# Shaping a minibinder against a methyltransferase domain protein

The target, a methyltransferase type 11 domain-containing protein from Pseudomonadota: MATTSLDLGCGLNPKNIFNAEVVYGIDVRNDTANNIVKADLVIEPIPFDSNFFDFVTAHDFLEHIPRLIYAPQRRNPFVELMSEVFRVLKPGGKFLSQTPAYPHAEAFCDPTHVNIITEQTFPYYFDDVNNWGAIYGFNGSFRILSQSWQGPHLITIMEKVSK

The starting binder, 88 residues long: MKTEEKRGRFRIEIEIKGDRARIHIEDEETGDSLSLNLRAEKRKNNILVRNIGEPTLVAKSPDIEKIAYLYAMVQLEVQKEFEKRALQ

A model of the two together, with the target as the first chain:
């Protein structure tokens, strides 16, 4: 069966770092050819079925997803999106997040950065050990496999595991 | 353990000793390279790999994006090797 990947906030060209055979993208601004679906992931679910992807990636994207909005009711879009990433991944599928992160100025300088990511964000809140995000409605469980820095960017790679 | 392999134009060197690993990736077409030291961190349910110190990037071309992507994949391979060794 063909391996599949989804790149969140992909712009015009979805990234494919896991070298999947079929690549999809989601972007709020673009719904062009090449398997890109237009969606606003702040307020919309990922428009794919559960257990669809071997890989999901987010490059310079999650820092733009607010932690709290009223639209019209109070919601936690970052937590909701993490739950959707979990949902659309196959069991054992992987999610890669690349963001500028605390303590680097790059995490704060862009006026559209509304979600500060730290080394603790994924390993404590969205993981399979502490799972602290569950208190805020996180519906998922990720095994955190790798977390490393490339300049001011924190790259976290995690695996969907059973709750 | 010390290995060297090629994936297309990239040469990849991995050395693992104890709970530490060194990765070196070289793009043989451009001369760009990336070196990184990793440490295995034991968690309740798995091993998490983290970098030690800053990666060393030598950028001789403007297109270094492919080294960054391969860097992620090689880290996962090192993570799997640490998991395998923990079971032995």
């Amino acid at each position: 069966m063909a391996t599949t990947s989804l790149d969140l906030g992909c712009g015009l060209n979805p990234k494919n770092i896991f070298n999947a055979e079929v690549v999809y993208g989601i972007d709020v601004r673009n719904d062009t050819a090449n398997n890109i679906v237009k969606a606003d992931l702040v307020i919309e679910p990922i428009p794919f079925d559960s257990n669809f992807f071997d890989f999901v990636t987010a490059h310079d994207f999650l820092e733009h997803i607010p932690r709290l909005i009223y639209a019209p009711q109070r919601r936690n879009p970052f937590v909701e999106l993490m739950s959707e990433v979990f949902r659309v991944l196959k069991p054992g599928g992987k999610f890669l997040s690349q963001t500028p992160a605390y303590p680097h100025a790059e995490a704060f300088c862009d006026p559209t950065h509304v979600n500060i990511i730290t080394e603790q964000t994924f390993p404590y809140y969205f993981d399979d050990v502490n799972n602290w995000g569950a208190i805020y409605g996180f519906n998922g469980s990720f095994r955190i496999l790798s977390q490393s820095w490339q300049g001011p960017h924190l790259i976290t790679i995690m695996e969907k595991v059973s709750k | 353990m010390k290995t060297e392999e090629k994936r297309g134009r990239f040469r990849i060197e991995i050395e693992i000793k104890g709970d530490r690993a060194r990765i070196h990736i070289e793009d043989e077409e451009t001369g760009d390279s990336l070196s990184l030291n990793l440490r295995a961190e034991k968690r309740k349910n798995n091993i998490l790999v983290r970098n030690i110190g800053e990666p060393t990037l030598v950028a001789k071309s403007p297109d270094i994006e492919k080294i960054a992507y391969l860097y992620a994949m090689v880290q996962l391979e090192v993570q799997k090797e640490f998991e395998k060794r923990a079971l032995q």

The site centers on the target's strand from Arg143 to Gln150. Binder strand 5 pairs with it, while binder helix 1 covers the neighboring surface out to the target's Ile17 and Phe18.

Every structure and effect on binding here comes from computation, with nothing measured. Each design is compared with the parent, the best design so far.

## L48E and L76K

Can charges replace two binder leucines?

Result: A large predicted loss. Leu48, on strand 5, packs against target Ile144, Leu145 and Ser146, and helical Leu76 against target Lys94, Leu145 and Ile157. No reliable pose emerges, plausibly because burying charge against this greasy surface is costly.

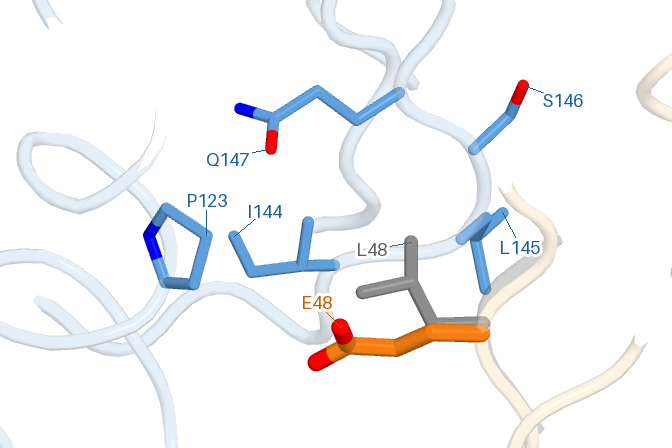
L48E laid onto the parent's pose near target Ile144, Leu145 and Ser146, with the old side chain gray, the new orange and the target blue. Here and below, any dashes link polar atoms that lie close in one sampled model; the discussion ignores those that don't recur across predictions.

## N45H, Q75H and L76W

What happens with rings at three contact positions?

Result: Predicted binding drops sharply. In the parent, loop residue Asn45 hydrogen-bonds to target Asp128, and helical Gln75 to target Ser146 and Ser148. The rings may disturb those bonds or crowd Leu76's site, but the pose is too uncertain to tell.

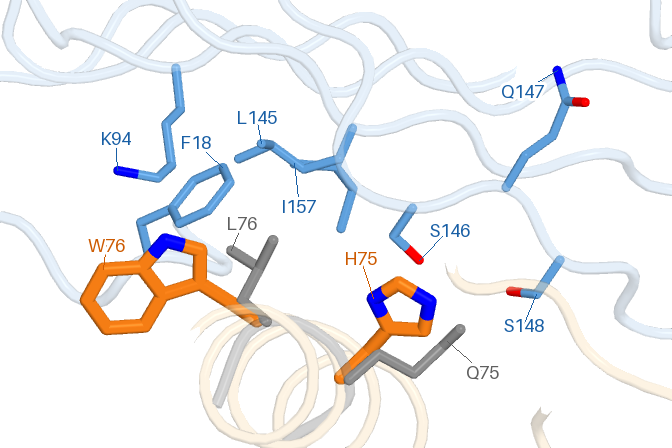
L76W and Q75H laid onto the parent's pose near target Leu145, Ser146 and Ser148.

## L48A and L76N

How do small or polar residues serve in place of the leucines?

Result: Again the predicted loss is large, with no dependable pose. Alanine is short and asparagine polar, so both probably give up hydrophobic packing around target Leu145.

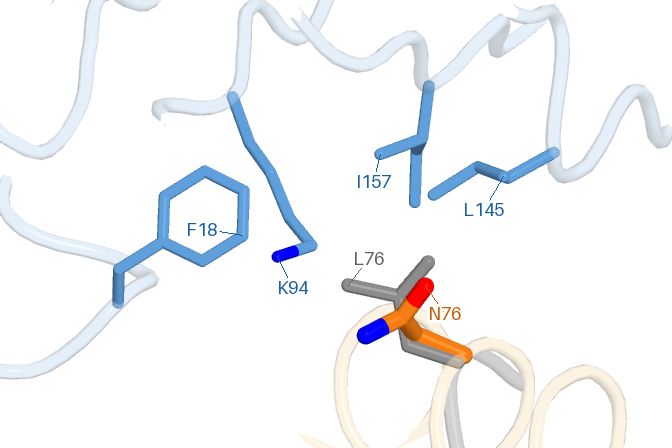
L76N laid onto the parent's pose near target Lys94, Leu145 and Ile157.

## Y69F and Q79I

What if helix 1 becomes less polar?

Result: The pair brings a large predicted loss. Binder Tyr69 rests on target Ile17, and Gln79 on target Leu145. Both replacements could in principle pack there, so the contacts do not explain why a convincing pose disappears.

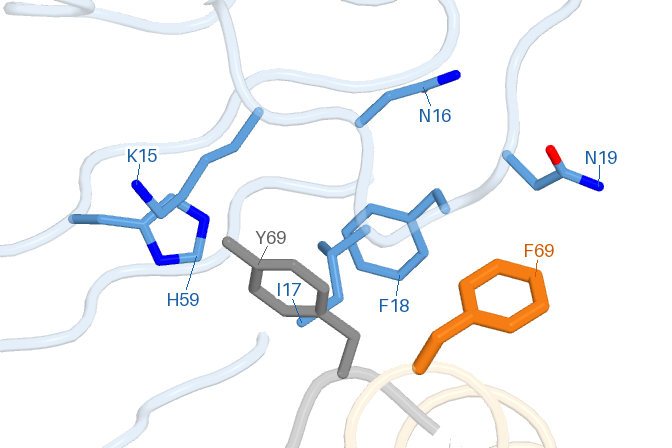
Y69F near target Lys15, Ile17 and Phe18.

## A68F and Y71R

What do a ring and an arginine do on helix 1?

Result: A large predicted gain, and this becomes the parent. Ala68 has no steady contact, whereas Phe68 packs against target Gln150. Arg71 keeps tyrosine's hydrogen bond to target Ser148 and also reaches Gln150 and the backbone of Trp149. Together they appear to secure this end of the strand, although binder Asn45 loses its bond to the Asp128 backbone.

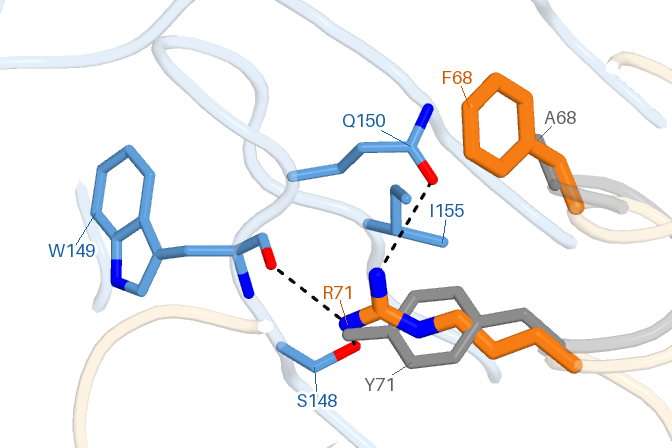
Y71R and A68F beside target Ser148, Trp149 and Gln150.

## E65R and Q79D

How does the helix take a charge reversal and a new acid?

Result: The predicted loss is steep, and no trustworthy pose remains. Binder Glu65 forms a salt bridge with target Lys15, which arginine would likely repel. Asp79 would put charge where glutamine packs against target Leu145.

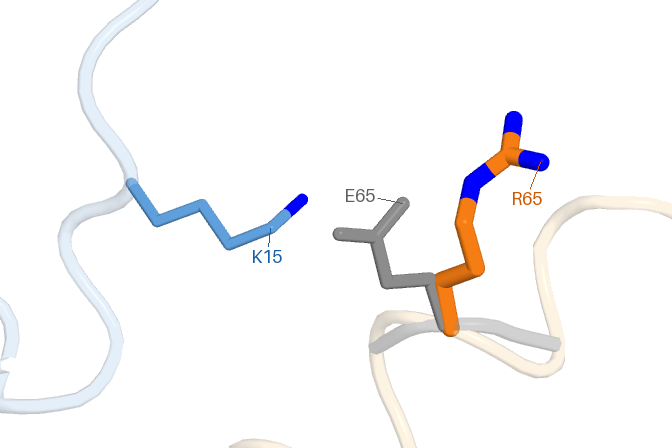
E65R laid onto the parent's pose beside target Lys15.

## N51S and M73L

What follows from a smaller strand residue and a branched helix residue?

Result: A predicted gain makes this the new parent. Ser51 gives up asparagine's packing on target Trp149 but keeps the bond to its backbone and adds backbone pairing with Gln147, perhaps letting the strands zip further. Leu73 packs on target Phe18 as methionine does, and binder Tyr69 now touches target Lys15.

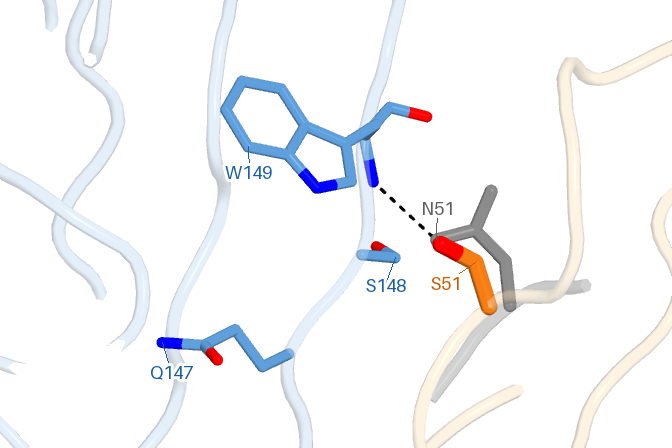
N51S beside target Gln147, Ser148 and Trp149.

## L73M and L76V

What about restoring methionine while shortening residue 76?

Result: This gives a predicted loss. Met73 only grazes target Phe18, where leucine packs. Val76 keeps leucine's partners, though it may fill the space less well. Bonds also shift around binder residues 43 to 46, so the cause is not isolated.

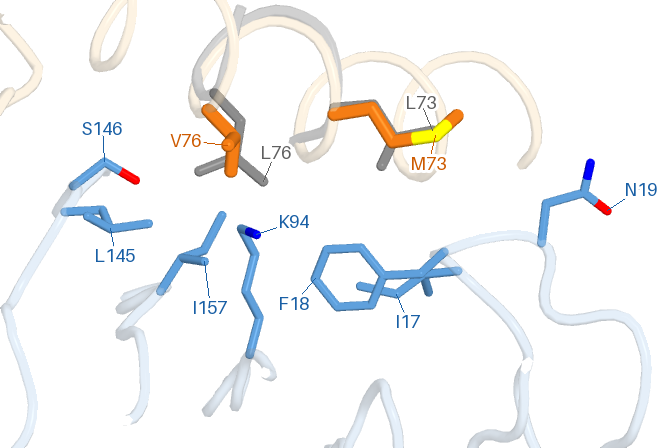
L76V and L73M near target Phe18, Leu145 and Ile157.

## Y69D, A72I and Q75E

How do two acids and an isoleucine fare on helix 1?

Result: The three yield a predicted gain and are carried forward. Ala72 scarcely reaches the target, while Ile72 packs against its Ile17 and Leu96, plausibly filling a hydrophobic gap. Glu75 keeps the bonds to target Ser146 and Ser148, and Asp69 still touches Ile17 but leaves Lys15. Binder Leu76 adds contact with target Phe18.

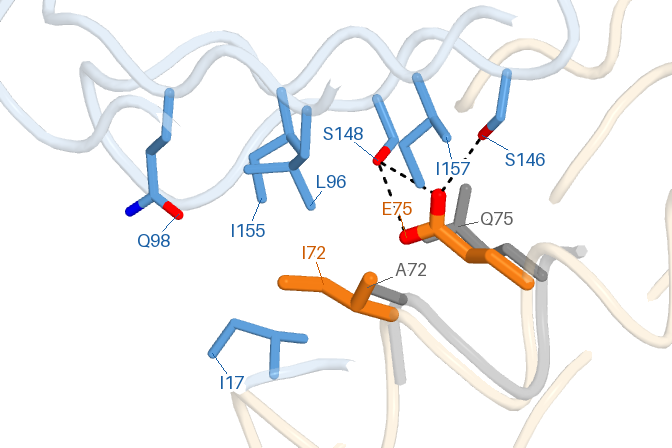
A72I and Q75E near target Ile17, Leu96, Ser146 and Ser148.

## R43K, I72W and L76Y

What comes of aromatics in the helix and lysine on strand 4?

Result: A large predicted loss. Lys43 loses arginine's salt bridge to target Asp127 and its hold on Pro123. Trp72 trades target Ile17 for Gln150 and Ile155, while Tyr76 bonds to Lys94 but leaves Phe18 and Ile157. Binder Arg71 and Glu75 each lose a serine partner, suggesting that the rings displace the helix.

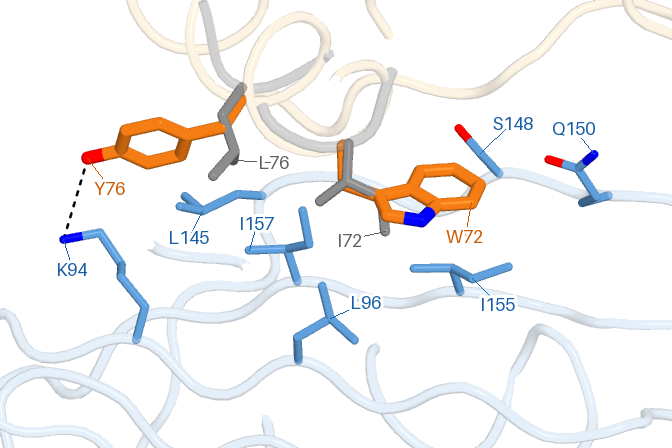
I72W and L76Y near target Lys94, Leu96 and Ile155.

## V49L, S51N and D69Y

What if two starting residues return alongside a larger residue 49?

Result: The outcome is a predicted loss. Leu49 keeps its strand pairing and adds packing on target Ser146, and Tyr69 touches target Ile17 as aspartate does. Asn51 regains packing on target Trp149 but drops the backbone bond to Gln147, which may matter more.

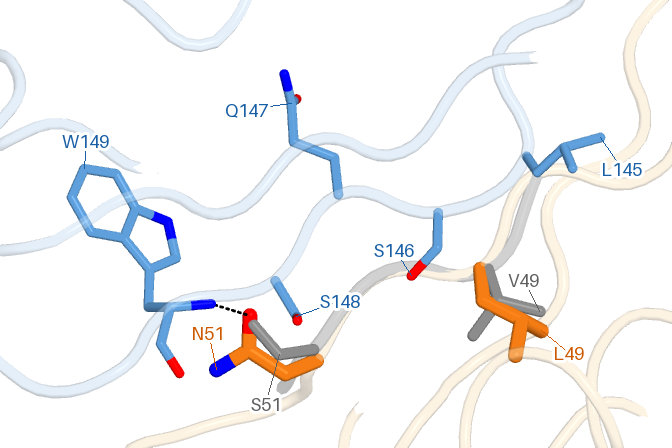
S51N and V49L along target Leu145 to Trp149.

## V49Q and R50F

What does shifting polarity along strand 5 do?

Result: Another predicted loss. Gln49 adds a hydrogen bond to target Ser146, but Phe50 cannot replace arginine's bond to target Gln147 and hardly meets it. Binder Leu76 also loses contact with target Leu145.

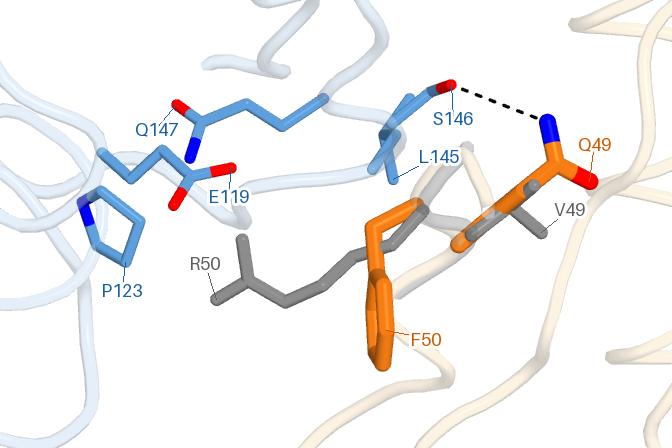
V49Q and R50F near target Ser146 and Gln147.

## R43I, F68D and R71Y

How does the binder respond to replacing two arginines and a phenylalanine?

Result: It suffers a large predicted loss. Ile43 cannot bond to target Pro123 or Asp127, and Asp68 merely brushes target Gln150. Tyr71 reaches Gln150 but loses arginine's bonds to Ser148 and Trp149. Both ends of the paired strand seem to loosen.

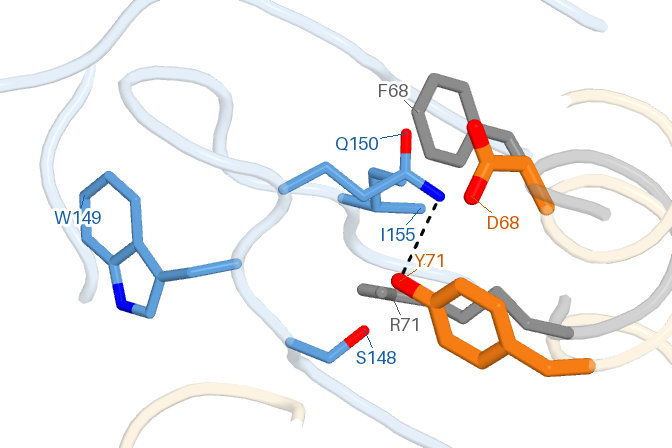
R71Y and F68D beside target Ser148, Trp149 and Gln150.

## I47L and R50S

What about an isomer swap and a serine on strand 5?

Result: A predicted loss follows. Residue 47 makes little contact either way, while Ser50 appears too short to keep arginine's bond to target Gln147. Nearby, binder Asn45 and Asn46 lose their bonds to target Asp128 and Ile144.

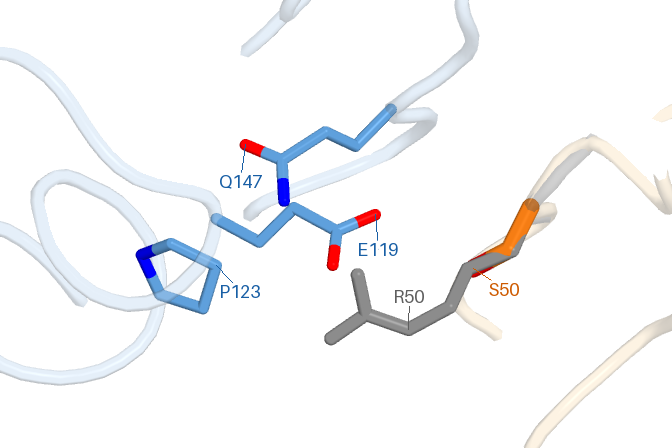
R50S near target Glu119, Pro123 and Gln147.

## N45D and S51W

What do an acid in the loop and a tryptophan on the strand contribute?

Result: The predicted loss is large. Asp45 loses asparagine's bond to target Asp128, probably through repulsion between like charges. Trp51 keeps the pairing with target Gln147 and packs on Trp149, but forfeits the bond to that residue's backbone.

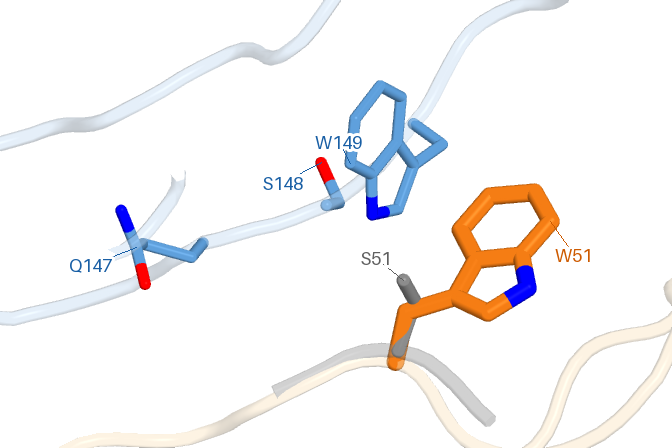
S51W beside target Gln147, Ser148 and Trp149.

## What this target wants

The best design carries N51S, A68F, Y69D, Y71R, A72I, M73L and Q75E, a large predicted gain over the start with a confidently modelled interface: MKTEEKRGRFRIEIEIKGDRARIHIEDEETGDSLSLNLRAEKRKNNILVRSIGEPTLVAKSPDIEKIFDLRILVELEVQKEFEKRALQ

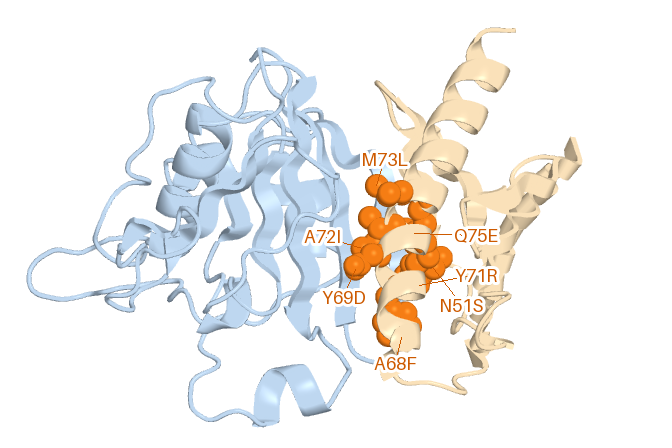
The whole final complex, with the target pale blue, the binder pale orange and the changed side chains as orange spheres.

The predictions favor a binder strand paired with target Leu145 and Gln147 through Val49 and a small Ser51, with Arg50 bonding to Gln147. At one end, binder Arg43 and neutral Asn45 meet target Asp127 and Asp128. At the other, binder Phe68 packs on target Gln150, while Arg71 and Glu75 bond to the strand's polar groups.

They also favor medium aliphatic side chains at binder positions 48, 72, 73 and 76, covering target Ile17, Phe18, Leu96, Leu145 and Ile157. They disfavor charge or bulky rings in that patch, an acid facing Asp128, and removal of the contacting arginines. Since substitutions always come in groups here, each single-position preference remains an inference.